Engineer: How does a binder grip a site where greasy side chains mingle with charged ones and a loop leaves its backbone open to hydrogen bonds?

Analyst: It needs both nonpolar packing and well-placed polar partners. This site, formed by helices and a loop, belongs to a DUF4142 domain-containing protein from Longitalea. All structures and binding changes here are computed, not measured.

Engineer: The target sequence is: MKKSFIGKLCVLVLVFFAACDKDDDKDNNLSKIDRNFITQASYANNAEIAAGAVAAAKGSDSAVRSYGAHMVTEHTTAQDELRNLASKWGIETPLTPDSMHIALVQRISTLQGLAFDTAYMKSQVMDHIVAIELFQQEATNGENRKLRAYANKYLPHVRMHKVRADSILARLQ

The starting nanobody is: EVQLVESGGGLVQTGDSLRLSCAASGSLSGNYDVAWFRQAPGKQRELVARVILPFLRIYADFAKVRFTISRDTAKQTVYLQMSSLRPEDTAVYYCAVEDGGKFYWGQGTQVTVSS

Numbering runs sequentially along each chain, and edits always refer to the binder. In the first trial, is L53F/L56I predicted to bind more tightly than the start?

Analyst: No, much less tightly. Both leucines sit in CDR2, L53 against target Q106 and L56 against target A50 and V54. A bulky ring or a beta-branched side chain may fit these helices poorly, but the variant has no reliable pose to check.

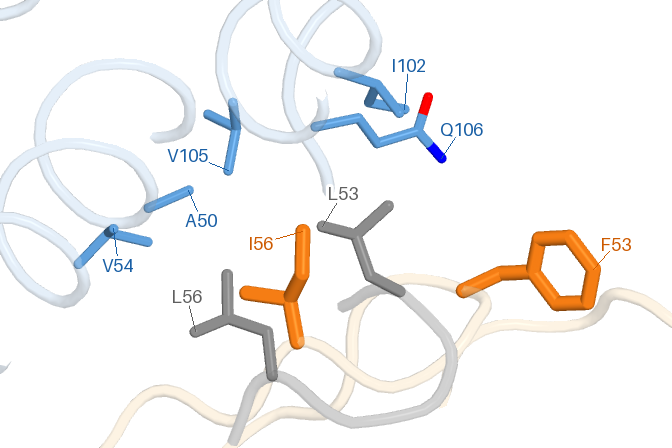
L53F/L56I overlaid on the earlier pose, with old side chains gray, new ones orange, and target A50, V54, I102, V105 and Q106 blue. Throughout, dashed lines are the polar contacts of just the one model drawn; a bond that most other predictions lack is treated as absent in the text.

Engineer: True or false: L56Q/F103Y weakens predicted binding.

Analyst: True, sharply, and the binding mode becomes uncertain. Glutamine puts a polar amide where leucine meets nonpolar target A50 and V54, a plausible cost. F103, in CDR3, lies along target E92, T93 and P94, and the effect of its added hydroxyl can't be separated out.

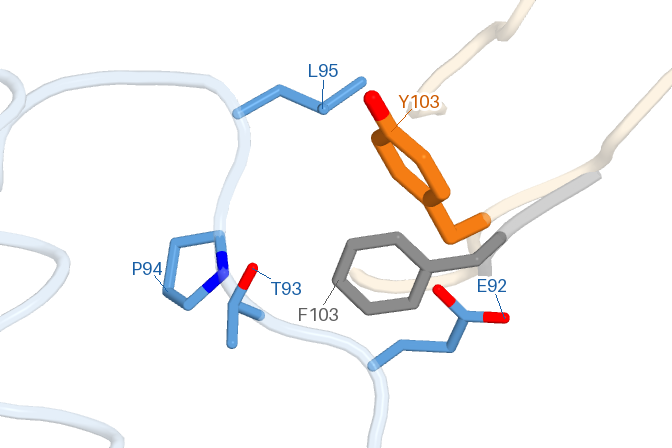
F103Y overlaid on the earlier pose, beside target E92 to L95.

Engineer: Is V97A/F103L modelled as tighter or looser?

Analyst: Far looser, with no dependable pose. V97 in CDR3 only grazes target L95, while F103 covers the loop. Shrinking both could cost loop coverage and the nanobody's own packing.

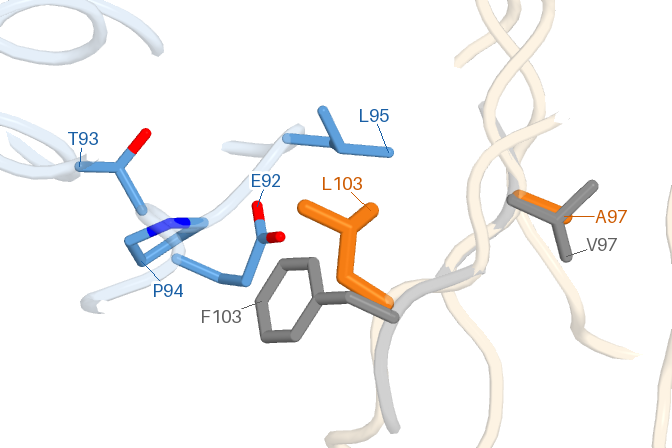
V97A/F103L overlaid on the earlier pose, near target E92 to L95.

Engineer: Should L56F/F103N count as a predicted gain of binding?

Analyst: No, a large loss, and the placement is unresolved. Phenylalanine may crowd target A50 and V54, while asparagine offers the target loop little nonpolar surface.

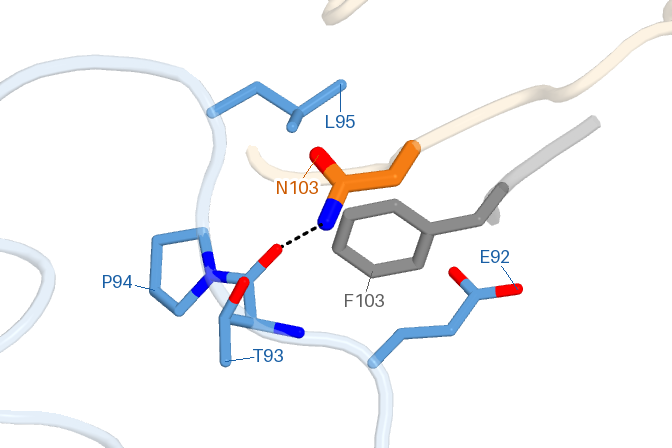
F103N beside target E92 to L95.

Engineer: Good or bad for predicted binding: L53I/A96S?

Analyst: Very bad. Isoleucine moves the branch point of the side chain facing target Q106, and serine adds polarity at a CDR3 position that skims target L95. With no convincing pose, the cause stays open. The start remains the parent sequence.

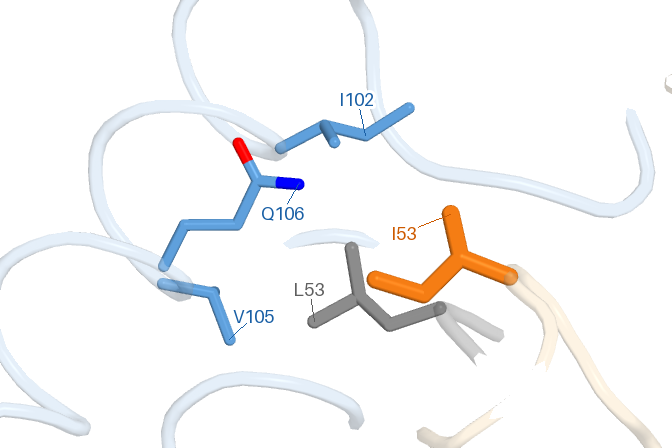
L53I overlaid on the earlier pose, near target I102, V105 and Q106.

Engineer: Is E98Q/F103Y expected to bind more tightly than the parent sequence?

Analyst: Yes, and both edits carry forward. Like glutamate, Q98 in CDR3 rests on target L95 and hydrogen-bonds to its backbone. Y103 keeps phenylalanine's loop contacts, and binder L53 now also reaches target V105. Removing a negative charge beside a loop bearing E92 may help, though neither edit is isolated.

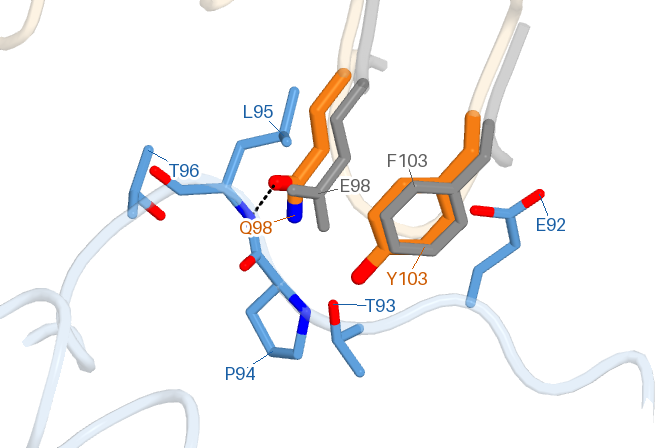
E98Q/F103Y against target E92 to T96.

Engineer: True or false: D33G/L53M makes a weaker binder in the predictions.

Analyst: False, a much stronger one, which becomes the parent sequence. D33 in CDR1 lies against target T96, whereas glycine hardly meets the loop. Position 53 keeps target V105 and trades Q106 for P97 and I102, a nonpolar patch that plausibly suits flexible methionine.

The pose shifts too. Binder A35 replaces F37 on target L95, and L47 meets target R83. Binder Q44 and R45 leave target N84, with Q44 now hydrogen-bonding to target S87.

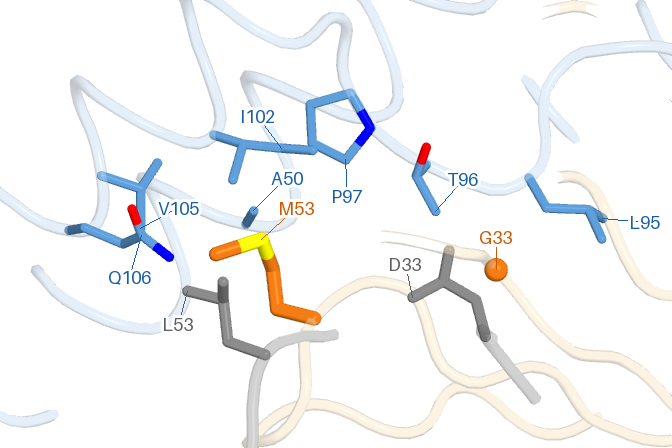
D33G/L53M with target L95, T96, P97, I102, V105 and Q106.

Engineer: Relative to that parent sequence, is G33H/Y103K predicted tighter or looser?

Analyst: Much looser. Histidine restores packing on target T96, and lysine spans E92 to L95, where tyrosine touches E92 and L95. But the pose moves, and binder A35, F37, Q44, R45 and L47 revert to their earlier contacts. Losing the ring or the newer pose may outweigh the extra reach.

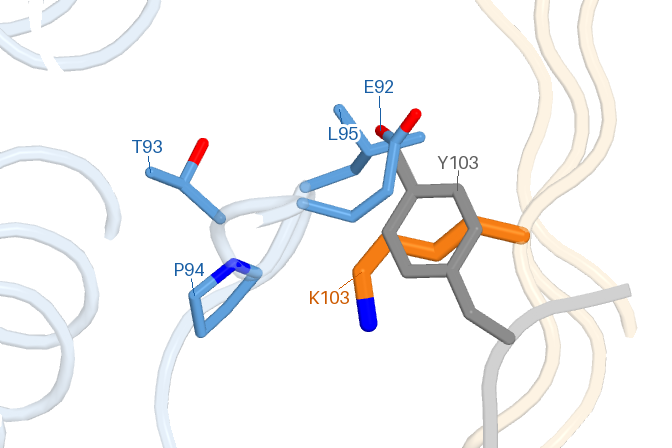
Y103K alongside target E92 to L95.

Engineer: Is G33Q/A35V a gain-of-binding variant by prediction?

Analyst: No, it loses heavily and finds no clear pose. Both CDR1 positions grow beside the target loop. A35 already touches target L95, so valine may not have room.

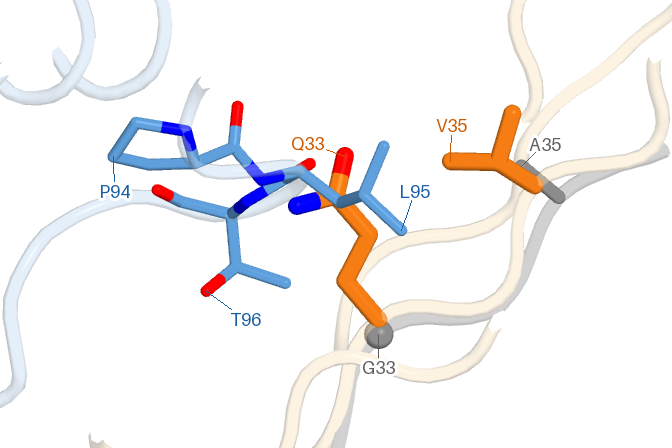
G33Q/A35V overlaid on the earlier pose, near target P94, L95 and T96.

Engineer: R50K/Y103K: good or bad for modelled binding?

Analyst: Decidedly bad, and the contacts hardly explain it. K50 in CDR2 keeps arginine's hydrogen bonds to target N46 and the L95 backbone, and is no longer close to positive target R83. K103 even adds a salt bridge to target E92 and a hydrogen bond to the T93 backbone. Binder M53 does lose target P97, while F37 regains L95. Attractive polar contacts guarantee nothing.

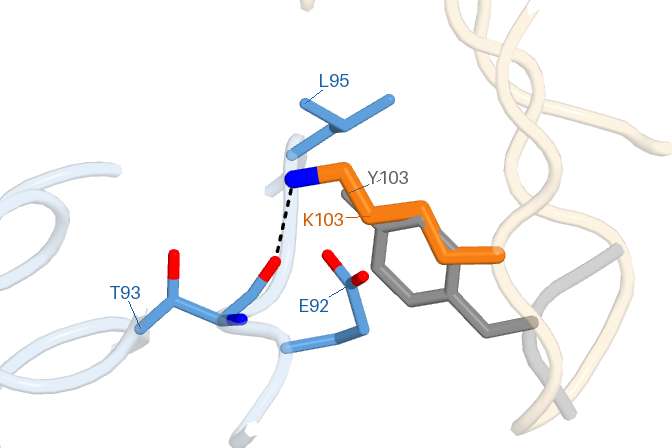
Y103K near target E92, T93 and L95.

Engineer: Does V34A/Y103M bind more tightly in the model?

Analyst: No, less tightly. Position 34 in CDR1 only brushes target L95 either way. Methionine holds L95 but gives up tyrosine's contact with target E92, suggesting that a broad ring covers this loop better.

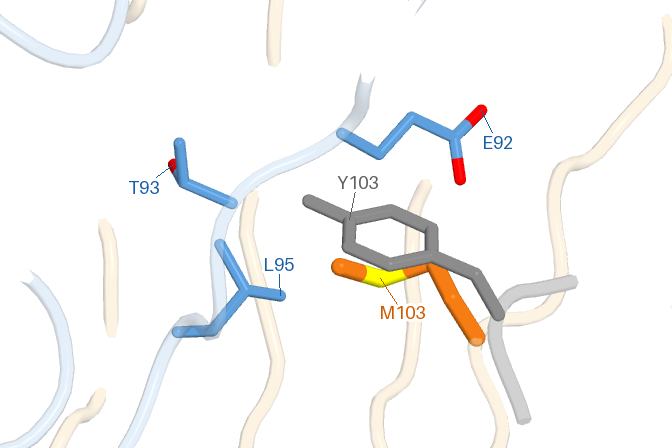
Y103M near target E92, T93 and L95.

Engineer: True or false: A35K/R50H lowers predicted affinity.

Analyst: True, greatly, leaving no trustworthy pose. Lysine brings length and charge to alanine's spot against target L95. Histidine may be too short to link target N46 and the L95 backbone as arginine does.

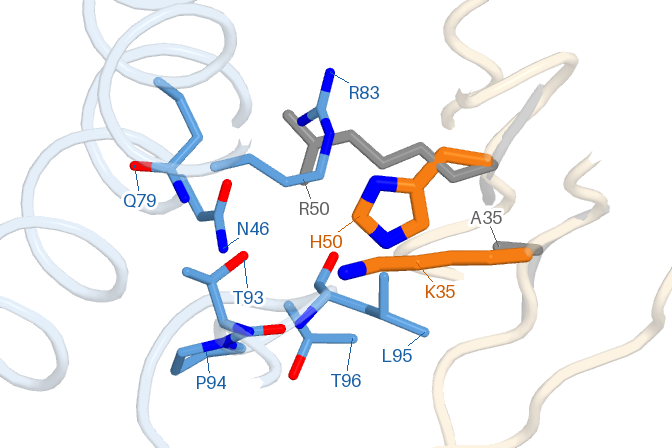
A35K/R50H overlaid on the earlier pose, among target N46, R83 and T93 to T96.

Engineer: Is Q98M/G100V computed to be tighter or looser?

Analyst: Neither; it roughly matches the parent sequence, which stays. Methionine keeps glutamine's packing on target P94 and L95 but loses the backbone hydrogen bond, while binder Y103 gains one to the T93 backbone, perhaps compensating. Position 100 in CDR3 loses only a glancing contact with target Y43.

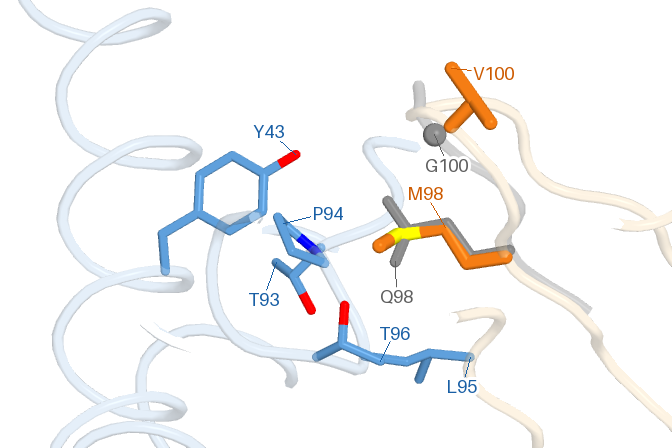
Q98M/G100V with target Y43 and T93 to T96.

Engineer: Should V34W/F55I be considered a predicted gain?

Analyst: No, a steep loss. F55 in CDR2 rests on target V54 and V105, whereas neither isoleucine nor the new tryptophan holds a lasting contact. Binder I52 also loses target I49, and M53 loses P97. New contacts from binder N31 to target I102 and from Y103 to the T93 backbone apparently don't make up for that.

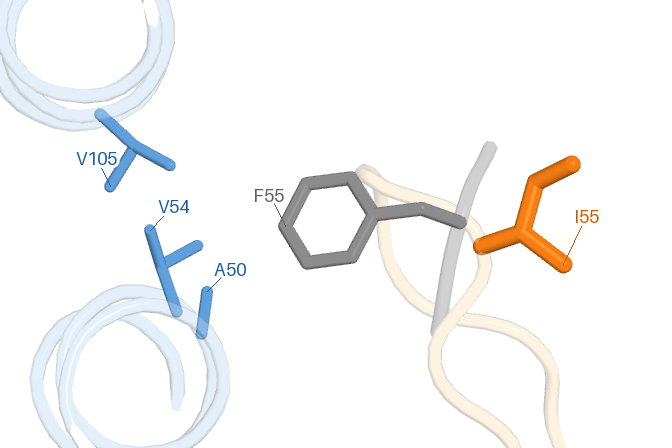
F55I near target A50, V54 and V105.

Engineer: Good or bad for expected binding: G33K/Y103F?

Analyst: Good, and both edits are kept. Lysine packs on target L95 and T96, probably through its hydrocarbon stem, where glycine scarcely reaches. Phenylalanine retains tyrosine's contacts with target E92 and L95. Binder F37, I52 and F55 pick up target L95, T96 and Q106, respectively. Binder Q44 leaves target S87, and L47 and R50 move away from target R83, possibly easing repulsion between the arginines.

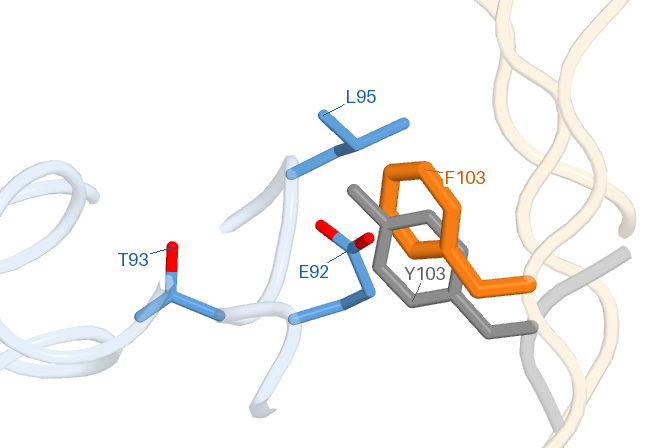
Y103F beside target E92, T93 and L95.

Engineer: Which design is best overall?

Analyst: That one, D33K/L53M/E98Q relative to the start, with far better predicted binding and a confidently modelled interface. Its sequence is: EVQLVESGGGLVQTGDSLRLSCAASGSLSGNYKVAWFRQAPGKQRELVARVIMPFLRIYADFAKVRFTISRDTAKQTVYLQMSSLRPEDTAVYYCAVQDGGKFYWGQGTQVTVSS

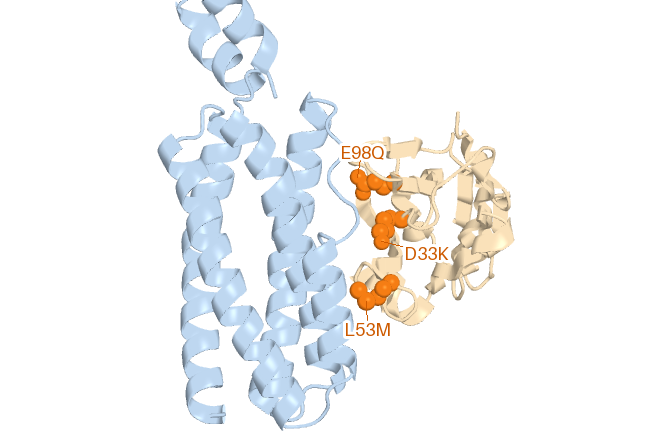
The final complex, target pale blue and binder pale orange, with side chains that differ from the start as orange spheres.

Engineer: What does this target want from a binder?

Analyst: The edits come in pairs, so individual preferences are inferences. The predictions favor enclosing target L95 with binder K33, a small A35, F37, a neutral residue at 98 and an aromatic ring at 103. Binder R50 links the L95 backbone to target N46, while framework W105 and Q44 hydrogen-bond to target E92 and N84.

On the helices, they favor nonpolar CDR2 side chains: M53 on target I102 and V105, F55 on Q106 and S109, L56 on A50 and V54, and I58 on I49. They argue against enlarging A35, replacing R50, F55 or L56, or giving up the ring at 103, even for a salt bridge.